Interviewer: The target is a SARP-family DNA-binding transcriptional activator from Coprococcus, possibly just one domain of it: MYSELTEMEGKRIVIRTFGYFDIFVDGETIPFSCKKAKELLALLVDRRGGFVTTGDAISYLWEDECTEKRIKDKFRKVVKELRRTLNAHGIERVLHRVNQESRIRTEHVECDLYDYLEDEEKHKKLFKGVYMTNYSWAENTLGTLLNQKE

The starting design is a 74-residue minibinder: MQYLVEELAKNPRQAESFAEALEAWKEKHGIDEKAELSDEELRKVLKQYVAELKEAHLSDEQKEIVDYVEKQLN

The two are predicted to dock like this:
């Protein structure tokens, strides 16, 4: 009955945030045909498992364009594409989306950011002053990381 | 099973959220968006949805509805 809830068993999911954002399943990167879907995943990773509202996600992903007509339809398509990509690699459960909010299930992934934040001394060589270099909105977290390094 | 969907739909945010989850479930299983699910299929969708919803922040009203639906599914 609930076998679908355990389908990620045995897969190793690795997320890199220090540098160019990317995700690896069993050592191979996941190709994203939808760049906004990859960006949405990165935003959820940046929020470290906290729920992000649809409105907030739209604001980060489209900034000045977030008030455009049909922007919610565009967002729904981005979520759909993210699900398709994750499902194609058997890791759909990484995404948790209910109540029009989204988060990453952090218990299923290995992530350089999370390792670094958990024990900065042990992992001090992981962070070299760069974070999610492909996304402008990541500058806030980068600033926090640079302050902590001191 | 349809009566449980109607129960969830009493809260508009839950109604929209479940409709999205249902669409995603159909796509994953290669089922046409307009096809009606069997009671067995709908039970699977509802059980999965309720399990995921309980991990979210719910109002007291939402908790009551979710608890009722879950009890009817078990």
């Amino acid at each position: 009955m609930y076998s679908e809830l355990t389908e990620m068993e045995g897969k190793r999911i690795v997320i890199r945030t220090f540098g160019y954002f990317d995700i690896f399943v069993d050592g191979e990167t996941i190709p994203f045909s939808c760049k906004k879907a990859k960006e949405l995943l990165a935003l959820l990773v940046d929020r470290r498992g906290g729920f992000v509202t649809t409105g907030d996600a739209i604001s980060y992903l489209w900034e000045d364009e977030c008030t455009e007509k049909r922007i919610k339809d565009k967002f729904r398509k981005v979520v759909k594409e993210l699900r398709r990509t994750l499902n194609a690699h058997g890791i759909e459960r990484v995404l948790h989306r209910v109540n029009q909010e989204s988060r990453i299930r952090t218990e299923h992934v290995e992530c350089d950011l999370y390792d670094y934040l958990e024990d900065e001394e042990k992992h001090k060589k992981l962070f070299k002053g760069v974070y999610m270099t492909n996304y402008s909105w990541a500058e806030n977290t980068l600033g926090t990381l640079l302050n902590q390094k001191e | 099973m349809q009566y449980l969907v109607e129960e969830l739909a009493k809260n508009p945010r839950q109604a929209e959220s479940f409709a999205e989850a249902l669409e995603a479930w159909k796509e994953k299983h290669g089922i046409d968006e307009k096809a009606e699910l069997s009671d067995e299929e709908l039970r699977k969708v509802l059980k999965q949805y309720v399990a995921e919803l309980k991990e979210a922040h719910l109002s007291d009203e939402q908790k009551e509805i979710v608890d009722y639906v879950e009890k009817q599914l078990n």

How does it sit?

Designer: Mainly on its second and third helices. On helix 2, Glu20, Glu23 and Glu27 form salt bridges with the target's Lys80, Arg83, Arg84 and Arg97. Helix 3 lies against the target strand carrying His96 and Val98, while the binder's Arg13, Ser17 and Gln62 meet the target's Asn99 loop. All structures and outcomes here are computed predictions, untested by experiment.

Interviewer: The first step is Glu20→Gln, on helix 2. What happens?

Designer: It is predicted to weaken binding. Glu20 pairs with the target's Arg83 and Arg97, whereas glutamine keeps only a hydrogen bond to Arg97. The side chains are similar in shape, so the missing charge is the likely cause.

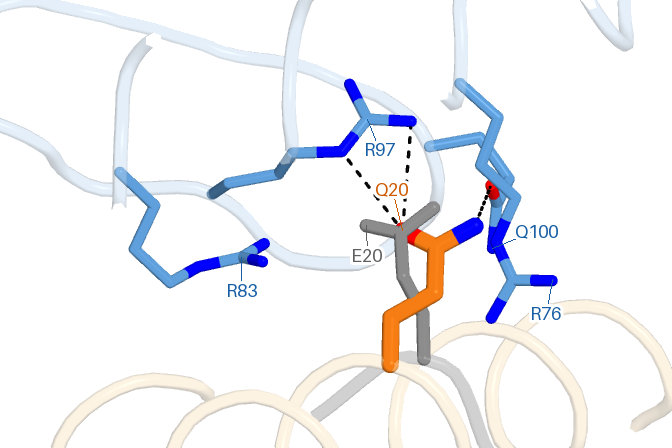
Glu20→Gln near the target's Arg83 and Arg97, with the old side chain gray, the new one orange and target residues blue. Each close-up shows one of several predicted models, with close polar atoms joined by dashes; the text counts only contacts that most of the models share.

Interviewer: And Ala56→Asp, in the loop after helix 3?

Designer: Predicted affinity is about the same. Aspartate keeps alanine's contact with the target's Phe51, adds Val98 and hydrogen-bonds to Asn99. However, it sits near the target's negative Glu101, and the binder's Gln62 loses its bond to Asn99. Gains and costs may cancel.

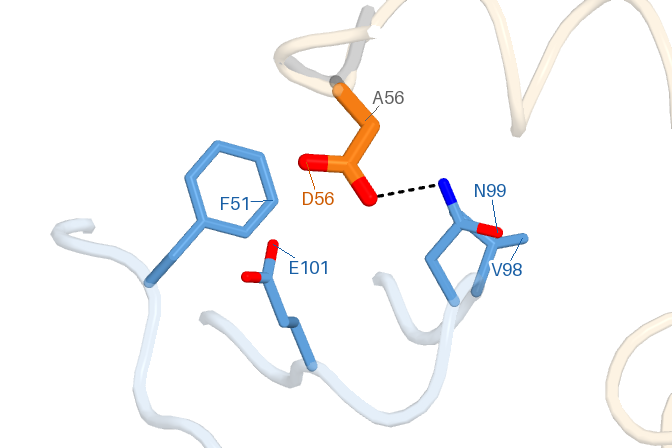
Ala56→Asp with the target's Phe51, Val98, Asn99 and Glu101.

Interviewer: What about Glu55→Arg, on helix 3?

Designer: That is disfavored by the calculation. Glu55 rests on the target's His96 and forms salt bridges with Arg103 and Arg105. Arginine gives these up and brings positive charge close to Arg105, probably turning attraction into repulsion.

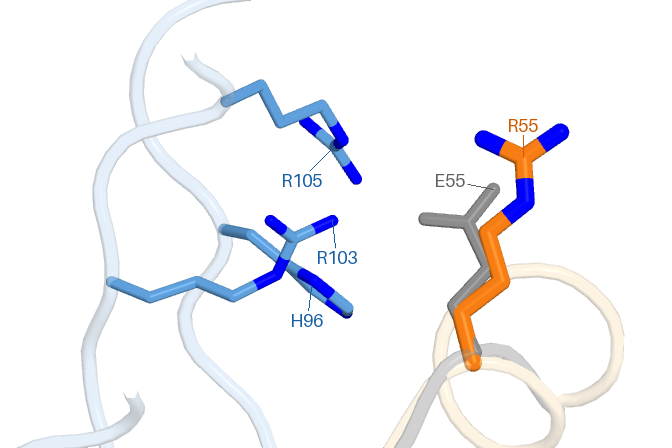
Glu55→Arg beside the target's His96, Arg103 and Arg105.

Interviewer: How does Ala56→Gly fare?

Designer: It is predicted to strengthen binding and becomes the template, the design that further edits build on. The contacts don't explain why: glycine only grazes the target's Phe51 and His96. The binder's Arg13 gains a backbone hydrogen bond to the target's Gln100, but it did so in the previous two steps as well. Glycine may let the loop adopt a more comfortable shape.

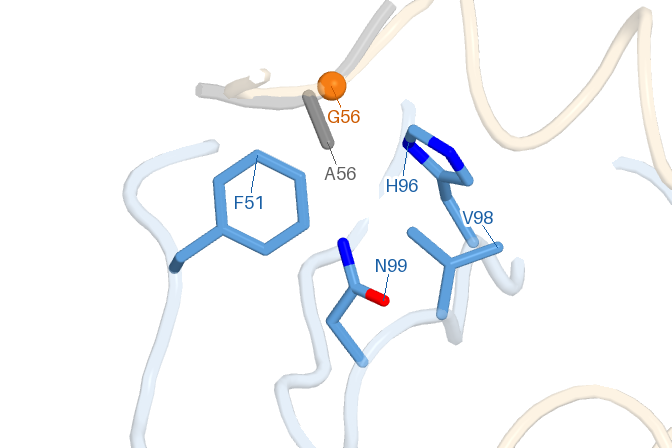
Ala56→Gly with the target's Phe51, His96, Val98 and Asn99.

Interviewer: Next is Ala21→Tyr, on helix 2.

Designer: Predicted binding is essentially unchanged, so the template stays. Neither side chain touches the target consistently. Elsewhere, the binder's Glu52 and Glu55 gain salt bridges to the target's Arg93, while Glu20 loses Arg83 and Arg13 loosens its hold on the Asn99 loop.

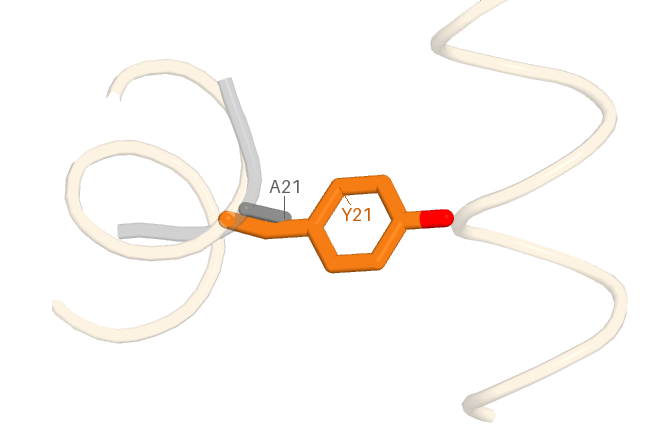
Ala21→Tyr, with no target residue close enough to draw.

Interviewer: What if Arg13→Thr, Ser17→Thr, Glu20→Tyr and Lys28→Asn come together?

Designer: The result is a far poorer predicted binder, with no reliable placement on the target. In the template, Arg13 and Ser17 hold the target's Asn99 loop, Glu20 pairs with Arg83 and Arg97, and Lys28 pairs with Glu92. Removing Glu20's charge was already costly alone, but the blame here can't be divided.

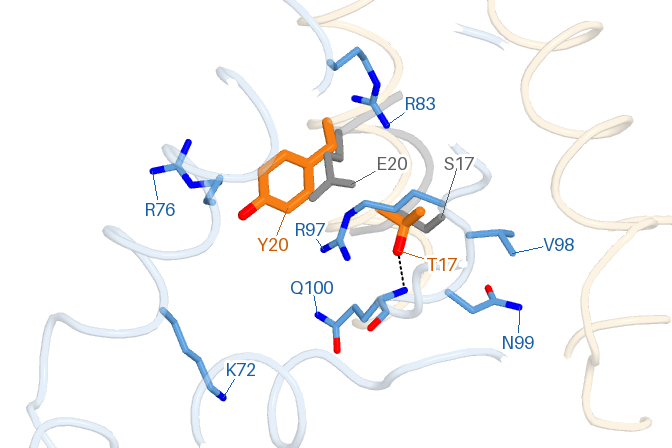
Glu20→Tyr and Ser17→Thr, with target residues including Arg83, Arg97 and Asn99.

Interviewer: And Glu23→Phe, Glu27→Phe, Glu55→Asp and Gln62→Arg?

Designer: Predicted affinity is much lower, and the binder's position is too uncertain to read new contacts. The old glutamates pair with the target's Lys80, Arg84 and Arg105, respectively, while Gln62 brushes Asn99. Together the edits make the binder less negative against a positive surface, a plausible cause that singles out none of them.

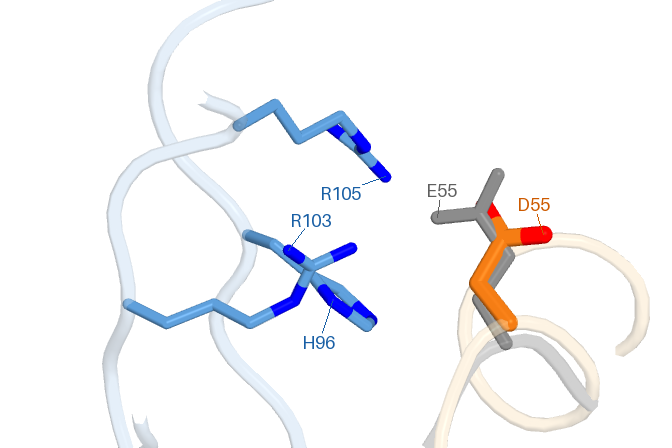
Glu55→Asp, laid onto the earlier design's pose, near the target's His96, Arg103 and Arg105.

Interviewer: This step combines Arg13→Met, Glu27→Met, Glu52→Lys and Leu53→Val.

Designer: The set is predicted to weaken binding. Met27 lies along the target's Lys80, Arg83 and Arg84, and Val53 keeps leucine's contact with Val98. But the salt bridges from positions 13, 27 and 52 to the target's Glu101, Arg84 and Arg105 disappear, as does Glu20's to Arg83. The added nonpolar contact apparently doesn't compensate.

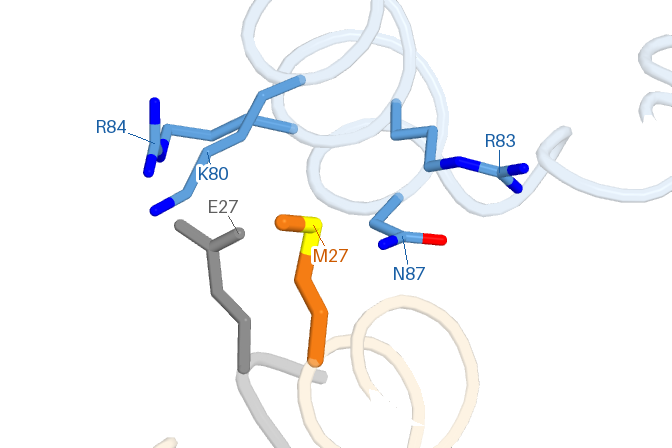
Glu27→Met with the target's Lys80, Arg83, Arg84 and Asn87.

Interviewer: What does Gln14→Leu do, on helix 2?

Designer: It is favored by the calculation and joins Gly56 in the template. Both side chains hardly reach the target's Asn99, so the effect is probably indirect. The binder's His57 gains hydrogen bonds to the target's Asn99 and Glu101, while Arg13 shifts from Asn99 and Glu101 toward Gln100. Leucine's preference for helices might also help.

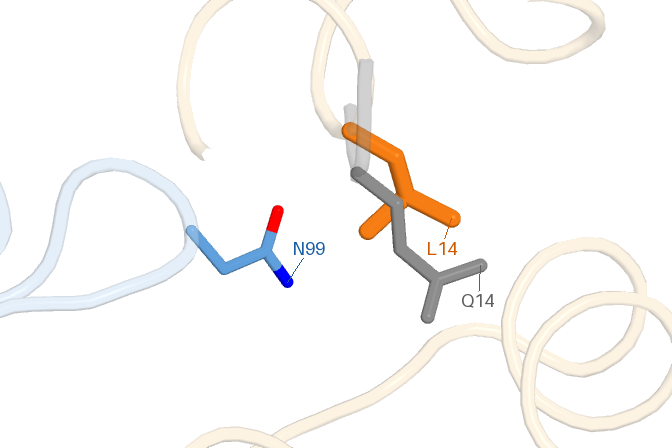
Gln14→Leu near the target's Asn99.

Interviewer: Then Glu27→Lys, further along that helix?

Designer: Predicted affinity falls sharply, and no dependable pose emerges. Glu27 only skims the target's Arg84 in this template, but charge acts beyond direct contact. A lysine facing the target's Lys80 and Arg84 would plausibly be repelled.

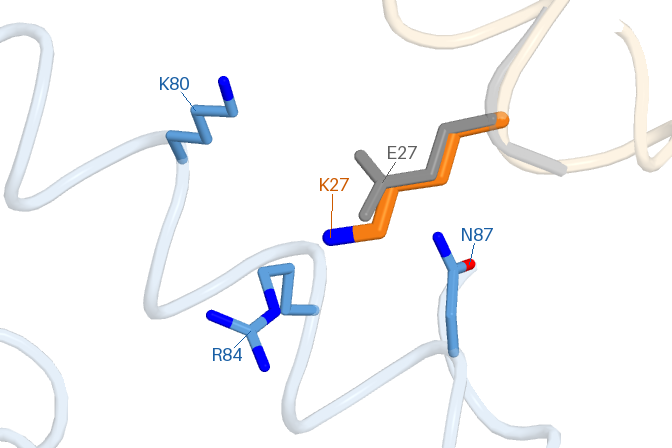
Glu27→Lys, laid onto the earlier design's pose, with the target's Lys80, Arg84 and Asn87.

Interviewer: And Glu23→Gln, one turn earlier?

Designer: The calculation shows no real difference, and the template keeps glutamate. The salt bridge to the target's Lys80 gives way to a faint contact. That pairing seems dispensable, unlike Glu20's, where the same substitution carried a cost.

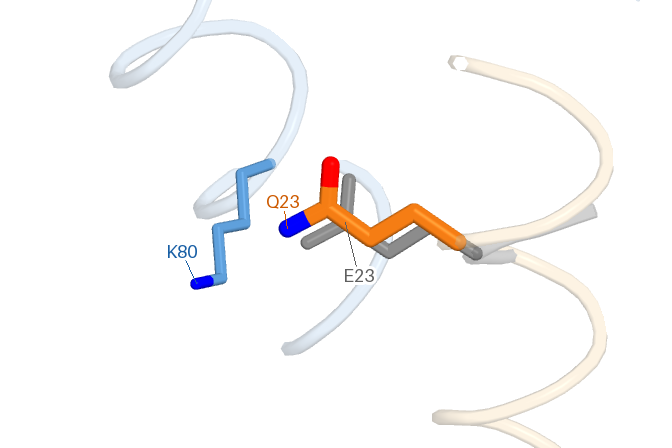
Glu23→Gln beside the target's Lys80.

Interviewer: How about Ala24→Val, also on helix 2?

Designer: It is strongly disfavored by the calculation. Both residues rest against the target's Arg83, and the contact shifts around the binder's Arg13 and His57 offer no clear explanation. Valine branches right next to the backbone, which suits helices poorly and may be the trouble.

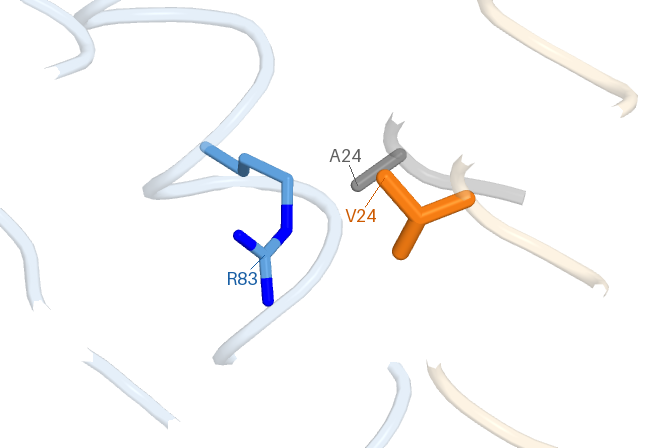
Ala24→Val against the target's Arg83.

Interviewer: What comes of Gln62→Glu, on helix 4?

Designer: It gives a much poorer predicted binder. The hydrogen bond to the target's Asn99 survives, so the contacts leave the drop unexplained. Glutamate adds a charge and cannot donate hydrogen bonds as glutamine does, and either difference could matter here.

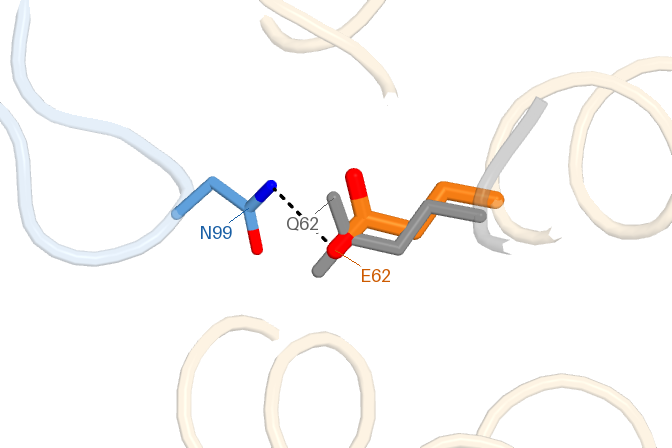
Gln62→Glu next to the target's Asn99.

Interviewer: And Glu52→Asn, on helix 3?

Designer: Predicted affinity is lower. Asparagine keeps the backbone hydrogen bond and packing with the target's His96, but the salt bridge to Arg105 becomes an ordinary hydrogen bond. This suggests that a negative charge serves better here than polarity alone.

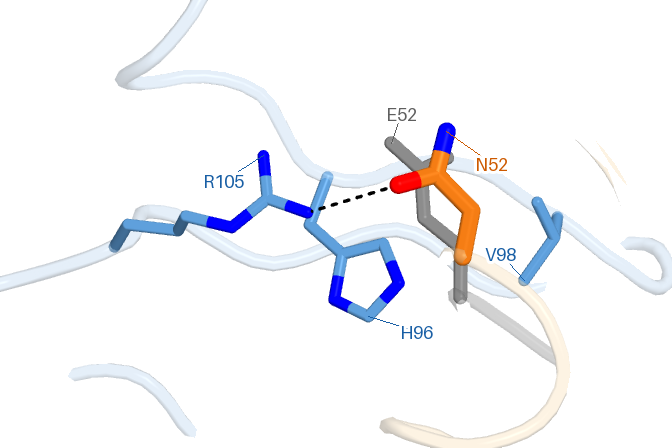
Glu52→Asn with the target's His96, Val98 and Arg105.

Interviewer: Now take Ser17→Gly, Glu27→Phe, Tyr49→Trp and Glu55→Asp together.

Designer: They are predicted to weaken binding greatly. Gly17 lacks serine's hydrogen bond to the backbone of the target's Asn99, Trp49 loses tyrosine's contact with Val98, and the binder's Glu52 lets go of Arg105. Phe27 does lie against the target's Arg84 and Asn87, and Asp55 keeps the salt bridge to Arg103 while bonding to His96. The losses presumably dominate, though no edit is isolated.

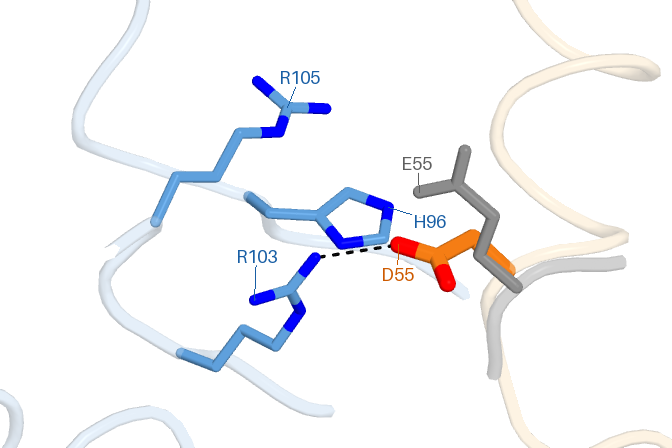
Glu55→Asp among the target's His96, Arg103 and Arg105.

Interviewer: What about Arg13→Gln, Ala21→Tyr, Ala24→Tyr and His29→Asn, all on helix 2?

Designer: This is a better predicted binder, and all four edits enter the template. Gln13 hydrogen-bonds to the target's Asn99 and Gln100, much as arginine did. Tyr21 reaches Val98, which alanine did not, and Tyr24 keeps the contact with Arg83. Position 29 stays off the interface.

No single edit can take the credit, and Tyr21 alone made no difference in an earlier template. Still, tyrosine is accepted at position 24, so bulk alone is unlikely to explain valine's result.

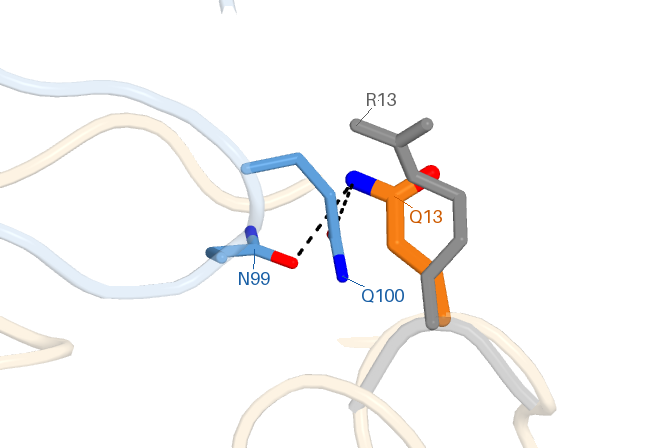
Arg13→Gln with the target's Asn99 and Gln100.

Interviewer: And Glu64→Lys, on helix 4?

Designer: Predicted affinity holds about level, and the edit is not kept. Neither residue has a lasting contact with the target, which is probably why this charge reversal is tolerated.

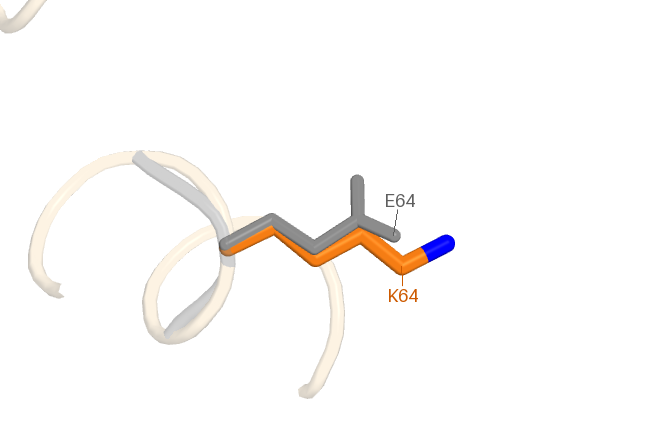
Glu64→Lys, with no target residue near enough to show.

Interviewer: Which design comes out best overall?

Designer: The template carrying Arg13→Gln, Gln14→Leu, Ala21→Tyr, Ala24→Tyr, His29→Asn and Ala56→Gly. It is a far better predicted binder than the start, with a confidently modelled interface. Its sequence is: MQYLVEELAKNPQLAESFAEYLEYWKEKNGIDEKAELSDEELRKVLKQYVAELKEGHLSDEQKEIVDYVEKQLN

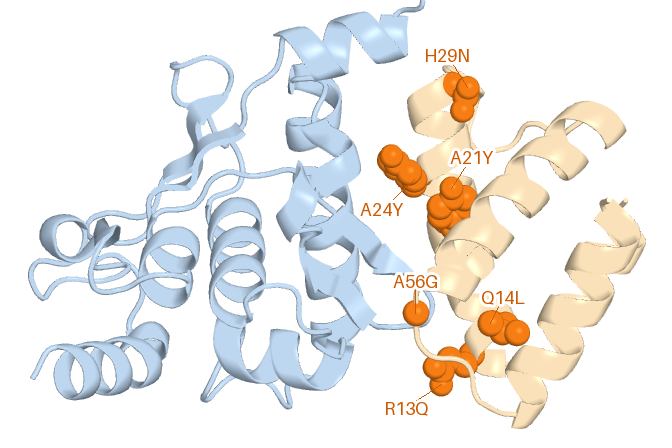
The whole final complex, with the target pale blue, the binder pale orange and side chains that differ from the start as orange spheres.

Interviewer: So what does this target want from a binder?

Designer: The predictions favor acidic side chains facing its arginines: Glu20 at the target's Arg83 and Arg97, Glu27 at Arg84, and Glu52 and Glu55 near Arg105. Glu23's charge appears optional.

At the target's Asn99 loop, they favor neutral hydrogen-bonding residues, most clearly Gln62, with Gln13, Ser17 and His57 also in place. The binder's Tyr21, Tyr49 and Leu53 cover the target's Val98, and Tyr24 lies on Arg83, although their individual worth is unresolved. Gly56 and Leu14 are each favored despite making little contact.

The calculations argue against positive charge at binder positions 27 and 55, neutral amides at 20 and 52, valine at 24 and glutamate at 62. Combinations that trade several polar contacts for nonpolar ones are disfavored too.